# Minibinder variants against sorbitol-6-phosphate 2-dehydrogenase

The binder covers a largely hydrophobic surface of sorbitol-6-phosphate 2-dehydrogenase from Enterobacteriaceae: an exposed strand edge, the helices beside it and a loop tryptophan. The target sequence may be only one domain of the enzyme. All structures and binding outcomes here are computed, with no experiment behind them.

Target sequence: MMQTWLNLAGKIIIVTGGTSGIGYAIVEELLAQGANVQVVDIHAGEHNHDYQFWPTDISCAQQVNNTVAQIIQHFGRIDGLVNNAGVNFPRLW

Starting binder, 67 residues: MKKVRIQLVNPEGEPGLEIVVPRDPKKPRAEPDGDLRTFYVEFEDGSSLTISLRVDPDVQQFISVEN

The two are predicted to dock like this:
């Protein structure tokens, strides 16, 4: 059976606040769908994971916006955004 | 305590993605826009969660509040 019918496999998804709490639970679900997860948080999680980590002060909207722009520039696309950090992204996508 | 259940399912109702957030919601809403499926949830503690995923336009989205 195709677990990828959502068509998330290989998709570039950014998660702010993704190394703890509900943000990490969302990261785990997206990884299970085969997504290419880009985590934006101030501290890396406790263990090695199948996501990429972008150390960023997520209390600073300017730093988060800069990091998100770097991710988009690196991959040339963005397929999803999970804003768990509560940072305002009025026009990034 | 209430919780918010966020779901993406295929047109036949088969589950694809489910997220359960154990926080008291204020104004949960879901807004489909073409191939974007977006959930906006503000919580009583002042926090918020936004999820926007580019998926197949046939994917259905649901959001519910449970006690």
């Amino acid at each position: 059976m195709m677990q990828t019918w959502l068509n998330l496999a290989g998709k570039i998804i950014i998660v702010t606040g993704g190394t703890s709490g509900i943000g990490y639970a969302i990261v785990e679900e997206l990884l299970a769908q085969g997504a290419n997860v880009q985590v934006v948080d101030i501290h890396a999680g406790e263990h090695n994971h199948d996501y990429q980590f972008w150390p960023t002060d997520i209390s600073c909207a300017q730093q988060v916006n800069n990091t998100v722009a770097q991710i988009i520039q690196h991959f040339g696309r963005i397929d999803g955004l999970v804003n768990n950090a509560g940072v305002n992204f009025p026009r990034l996508w | 305590m209430k919780k918010v259940r966020i779901q993406l399912v295929n047109p036949e109702g088969e589950p694809g993605l489910e997220i359960v957030v154990p926080r008291d919601p204020k104004k949960p809403r879901a807004e489909p826009d073409g191939d974007l499926r977006t959930f906006y949830v503000e919580f009583e503690d002042g926090s918020s969660l936004t999820i926007s995923l580019r998926v197949d336009p046939d994917v259905q989205q649901f959001i519910s509040v449970e006690n």

The binder's fifth strand pairs with the exposed edge, its T50, S52 and R54 forming backbone hydrogen bonds with target N83, L81 and D79. Its second strand lies along the helix bearing target I22, I26 and E29. This design is the first lead, and each variant is built on the current lead and compared with it.

## D56Y

Binder D56 sits in a loop with no steady target contact. In a word, the prediction for D56Y is neutral. The tyrosine packs against target N7 and hydrogen-bonds to it, but added contact brings no evident benefit, and D56 stays.

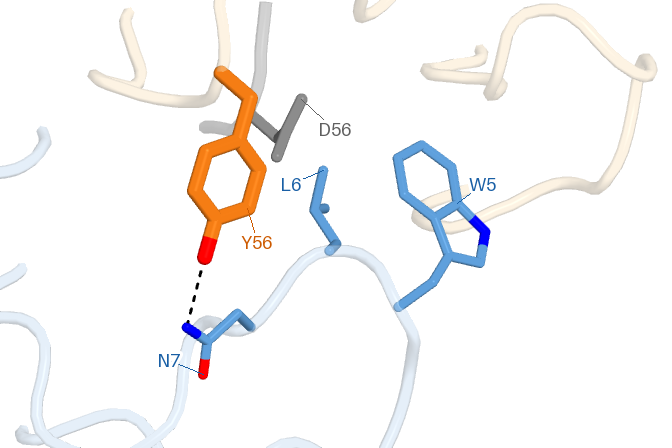
D56Y near target W5, L6 and N7, with the old side chain gray, the new one orange and target residues blue. Only one of the repeated predictions is pictured each time, with dashes for its possible hydrogen bonds; the text counts only contacts that most of the models share.

## S48W+I51T+S52Q

On the binder's pairing strand, S48 grazes target N83, N84 and G86, I51 rests on target V82, and S52 meets target W93. Predicted binding goes down sharply, and the lead is unchanged.

Binder W48 packs against target N83, G86 and V87, while T51 and Q52 keep their predecessors' partners. A polar threonine may suit target V82 poorly, or the larger side chains may crowd the strand; the effects cannot be separated.

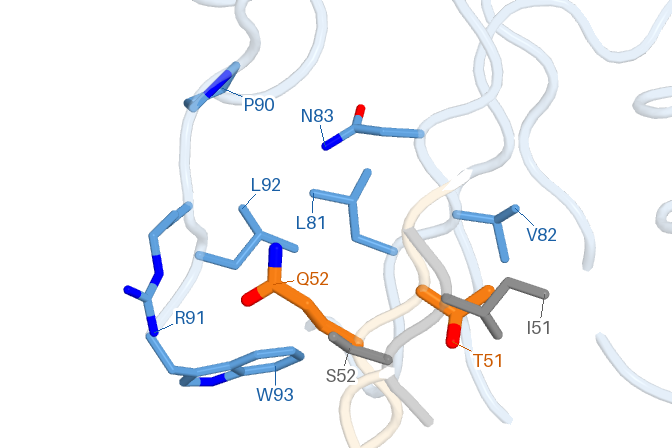
S52Q and I51T with target L81, V82, N83 and W93.

## L49G

Binder L49, on the same strand, lies against target I26 and N84. Following L49G, expected binding is greatly reduced, and the binder can no longer be placed reliably. Glycine removes the hydrophobic side chain and makes the backbone more flexible, either of which could undermine the pairing. L49 stays.

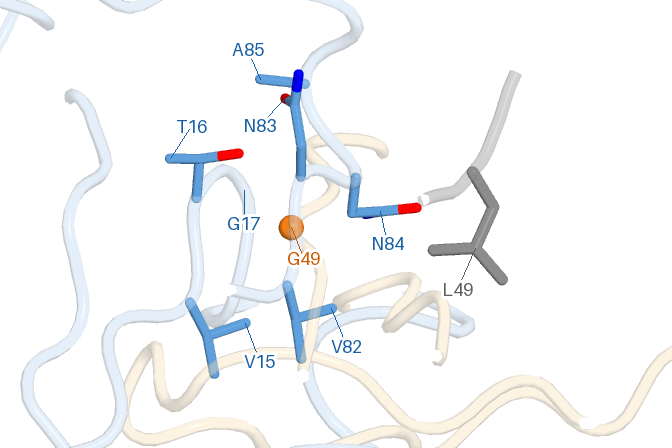
L49G laid onto the lead's pose, near target V82, N83 and N84.

## E18R+L49R+V55L

Binder E18, on the second strand, brushes target E29, loop residue V55 brushes target L6 and L8, and binder L49 contacts target I26 and N84. Against the current lead, the computed outcome is a large loss, and the variant is dropped.

No dependable binding arrangement emerges. Putting a charge against hydrophobic target I26 is a plausible cause, though the other replacements may contribute.

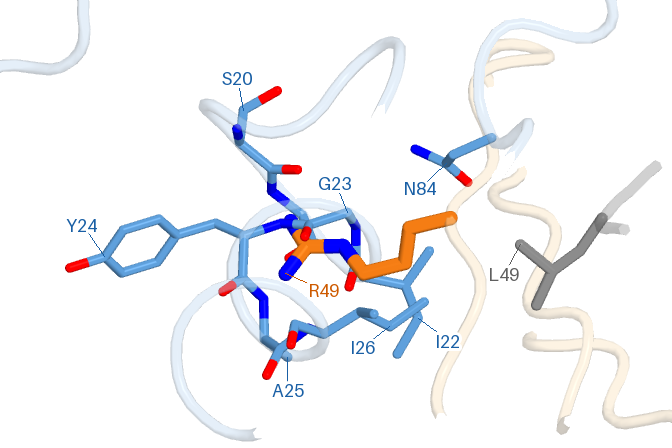
L49R laid onto the lead's pose, near target I22, I26 and N84.

## E18K+V21N+L49S

Binder E18 and L49 change again, now with V21, which reaches target I22 from the second strand. The short verdict on predicted binding is much worse. The binder's placement is again uncertain, perhaps because polar groups replace hydrophobic ones facing the target helix. None of these replacements is kept.

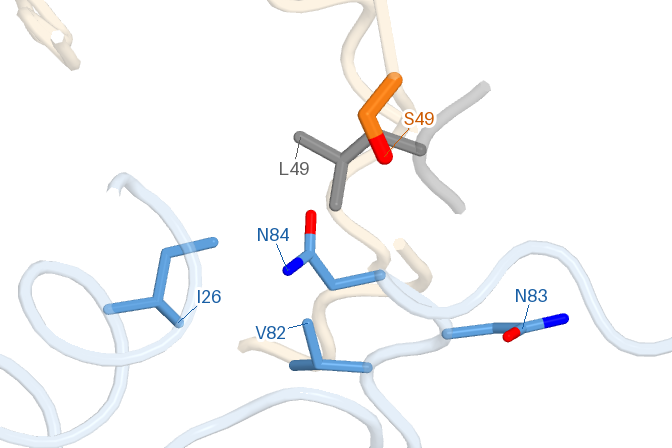
L49S laid onto the lead's pose, with target I26, V82, N83 and N84.

## P32A

Binder P32, in the third strand, makes no lasting contact with the target. With P32A, modelled binding goes up, and this variant becomes the current lead.

The alanine makes no steady contact either, but binder L53 now reaches target L30, and binder D56 gains a backbone hydrogen bond with target L6. Proline fits poorly in most strands, so removing it may let the sheet settle against the target.

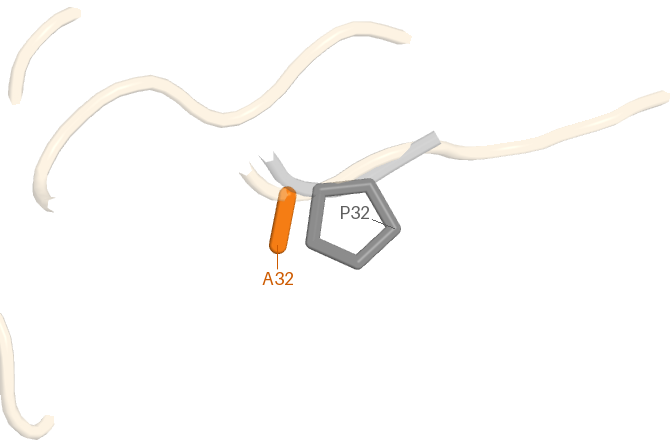
P32A, with no target residue close enough to draw.

## R23G+Q60L

Neither binder R23, in a loop, nor Q60, in the sixth strand, steadily touches the target. Following R23G+Q60L, predicted binding is greatly enhanced, and both replacements join P32A in the lead. The new residues also stay off the interface, so contacts do not explain the gain.

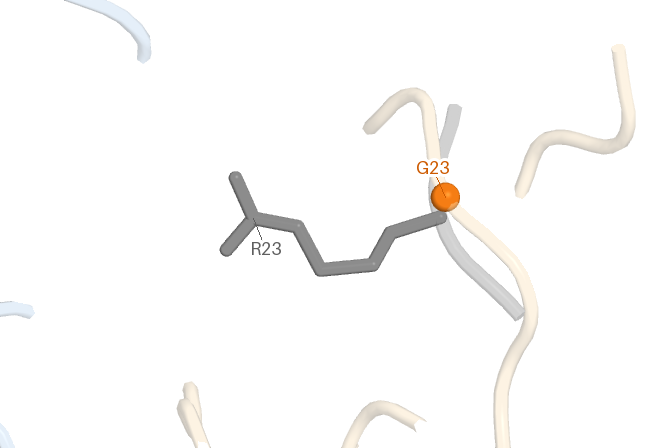
R23G, with no target residue within drawing distance.

## L8K+N10D+E18N

Binder L8, in the first strand, leans on target L6, loop residue N10 meets target W5, and binder E18 skims target E29. Relative to the current lead, the expected outcome is a loss, so the variant is set aside.

Binder K8 packs against target W5 instead, and D10 loses steady contact. Binder I6, E14 and P15 also engage that tryptophan, while binder L53 leaves target I13 and L30, and binder V55 leaves target L8. The binder appears to shift at the expense of hydrophobic packing.

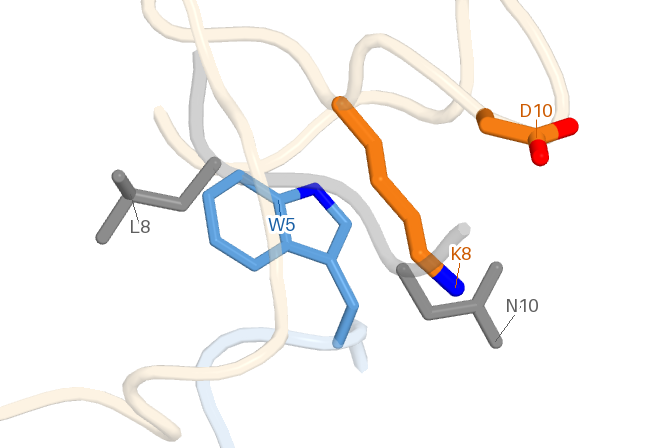
L8K and N10D beside target W5, with the old binder laid onto the new pose.

## E42N+S48T+V59T

Binder E42, in the fourth strand, has no steady target partner, S48 lightly touches the target around N83, and loop residue V59 covers target W5 and L6. Summed up, the prediction is far worse, and the lead stands.

Binder T59 keeps target W5 but loses L6. Binder E14 and Q61 pick up target W5, and binder P22 meets target I22, yet binder L53 and V55 lose the same packing as in the previous variant. A similar shift may be responsible, though no single replacement can be blamed.

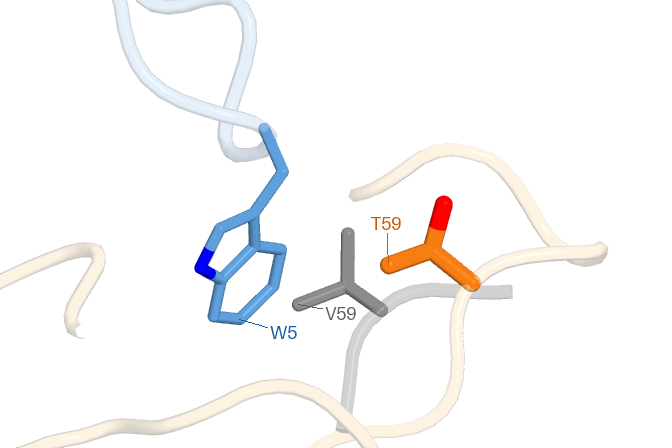
V59T beside target W5, with the old binder laid onto the new pose.

## N10F+E18D

Binder N10 rests against target W5, and binder E18 only just reaches target E29. Computed binding drops steeply, and neither replacement is carried forward.

Both positions keep their partners, but binder L53 loses target L30, binder V55 loses target L8, and binder D56 loses its backbone bond with target L6. An aromatic ring can suit tryptophan, but here its bulk may displace the neighbouring interface.

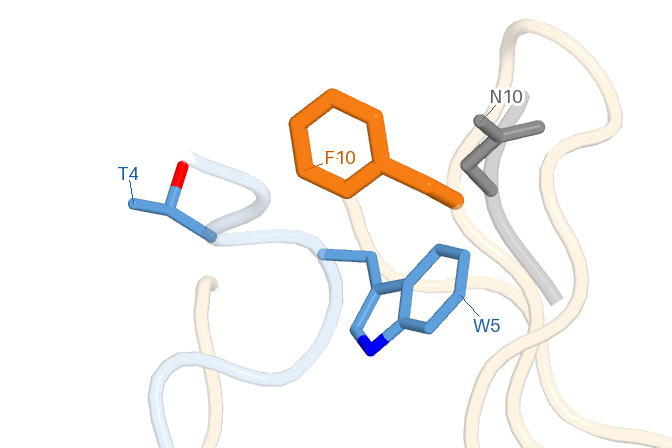
N10F with target T4 and W5.

## S48D+I51Y

Binder S48 grazes the target near N83, and binder I51 sits on target V82. Following these replacements, modelled binding is much reduced, leaving the lead as it is.

Binder D48 remains peripheral and Y51 still meets target V82, but binder L8, L49 and L53 lose target L6, I26 and L30, respectively. Tyrosine may be too large for this seam, although the new charge could also matter.

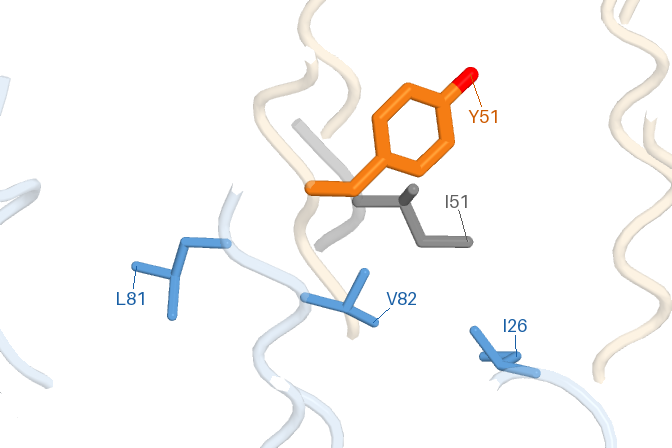
I51Y with target I26, L81 and V82.

## P28V+D58S+F62R

Binder P28 in the third strand, D58 in a loop and F62 in the sixth strand all lack steady target contacts. Compared with the current lead, the predicted outcome is a gain, and all three replacements are carried forward.

The new residues form no steady contacts to account for it. Exchanging another strand proline may help the fold, but this variant does not isolate that effect.

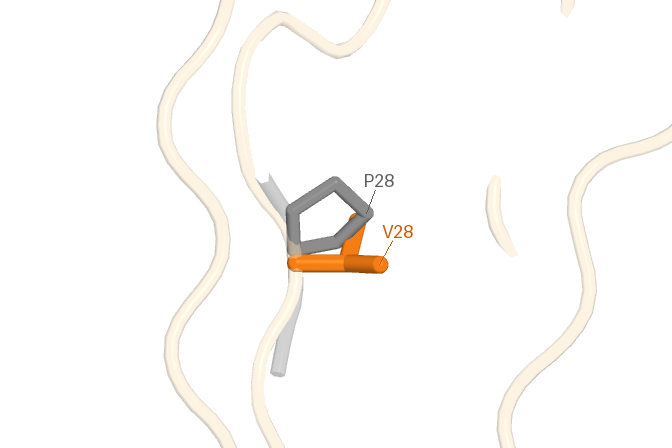
P28V, with no target residue near enough to show.

## G16D+I19L

On the binder's second strand, G16 hydrogen-bonds through its backbone to target Q33, and I19 packs against target I26. In a word, expected binding is worse, and the variant is not kept.

Both contacts survive, and binder D16 adds packing with target T4 and L6 and a hydrogen bond to the target W5 backbone. Binder P11 gains target W5, binder L17 gains target L6, and binder V55 moves from target L8 to L6. The extra contacts do not explain the loss; glycine may allow a backbone shape that aspartate strains.

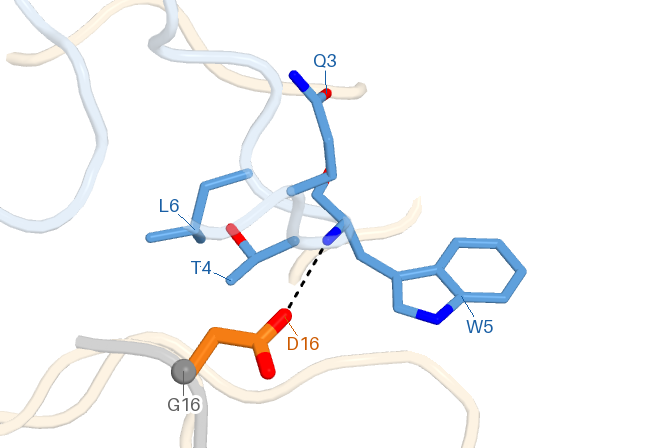
G16D with target Q3, T4, W5 and L6.

## V21I+T50S

Binder V21 touches target I22, and binder T50 pairs with target N83. Predicted binding stays about level, so the lead is retained. Both interactions persist, probably because isoleucine is similarly hydrophobic and a backbone bond does not require threonine's methyl group.

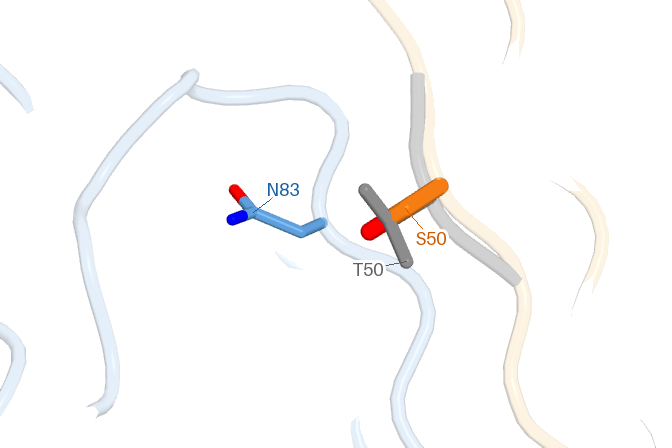
T50S opposite target N83.

## V21A+L36V

Binder V21 meets target I22, while binder L36, in the fourth strand, meets target W93. Following V21A+L36V, computed binding is essentially unaltered, and so the lead stays. The smaller side chains keep their partners, and binder I19 now also reaches target I22, possibly making up for lost bulk.

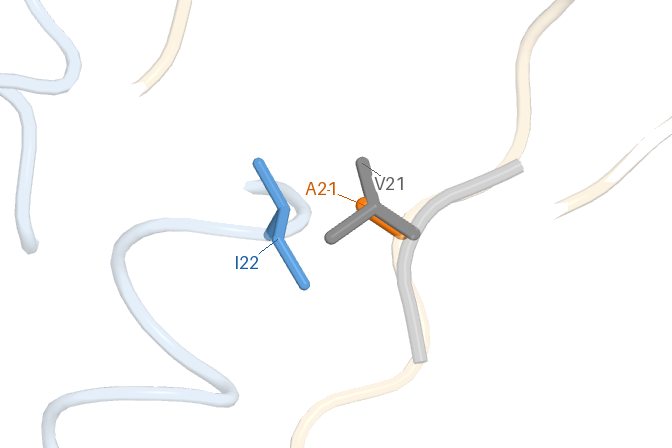
V21A beside target I22.

## L8T+T50S+L53T

Binder L8 contacts target L6, binder T50 pairs with target N83, and binder L53 nestles against target I13 and L30. Set against the current lead, the modelled outcome is a heavy loss, and the variant is dropped.

Binder T8 and S50 keep their contacts, but T53 merely skims target I13, D79, G80 and W93. Since T50S is tolerated alongside V21I, lost hydrophobic packing at position 53 is the likeliest cause, with L8T a possible contributor.

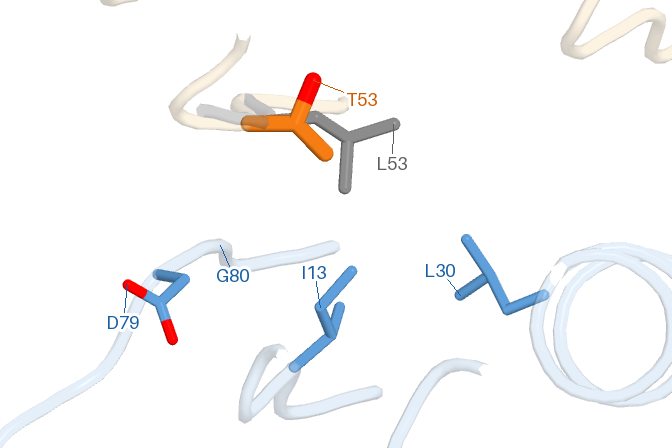
L53T with target I13, L30, D79 and G80.

## L49V+I51V+S52Y

Binder L49 lies against target I26 and N84, binder I51 against target V82, and binder S52 against target W93. The prediction, in brief, is far worse, and the lead holds.

Binder V51 keeps its partner, and Y52 keeps its contacts while adding packing with target L81. Binder V49, however, hardly reaches the target, and L53 loses target L30, even as binder L17 and P22 gain target L30 and I22. Valine may be too short at position 49, though the other replacements could share the cost.

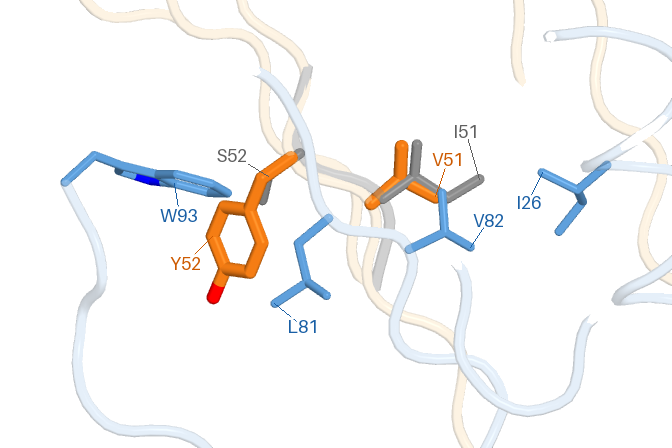
S52Y and I51V with target I26, L81, V82 and W93.

## P28V+P32A+R23G+D58S+Q60L+F62R

The best design carries these six replacements. It has a confidently modelled interface and is predicted to bind far better than the start, although none of the replaced residues steadily touches the target.

Final binder: MKKVRIQLVNPEGEPGLEIVVPGDPKKVRAEADGDLRTFYVEFEDGSSLTISLRVDPSVLQRISVEN

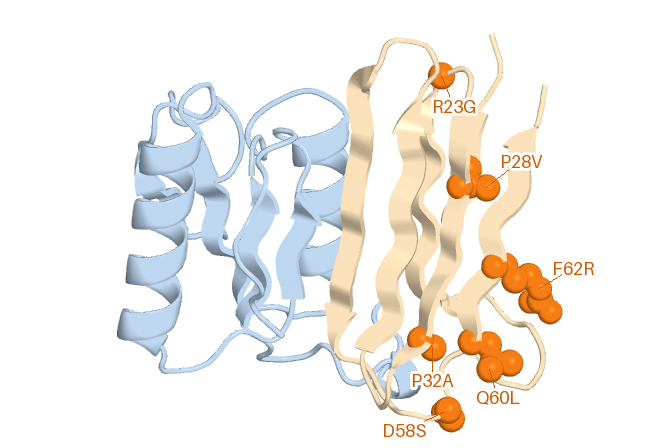
The final complex, with the target pale blue, the binder pale orange and side chains that differ from the start as orange spheres.

## What this target wants from a binder

The predictions favor a strand that pairs with target N83, L81 and D79 through the backbone of binder positions 50, 52 and 54, with aliphatic side chains alternating along it. Binder L49 covers target I26, binder I51 covers target V82, and binder L53 covers target I13 and L30. The case is strongest for L49, as every variant replacing it fares far worse.

Around this strand, the favored designs keep hydrophobic binder L8, V55 and V59, along with N10, against target W5, L6 and L8, and retain binder G16 and I19 along the target helix. Binder positions 21 and 36 tolerate smaller nonpolar residues, and position 50 accepts serine.

The predictions disfavor variants that shorten the central hydrophobic side chains, make them polar or charged, or add bulky aromatics to the pairing strand, although most of that evidence comes from combined replacements. They favor preserving this interface while adjusting the scaffold behind it, as with removal of the strand proline at binder position 32.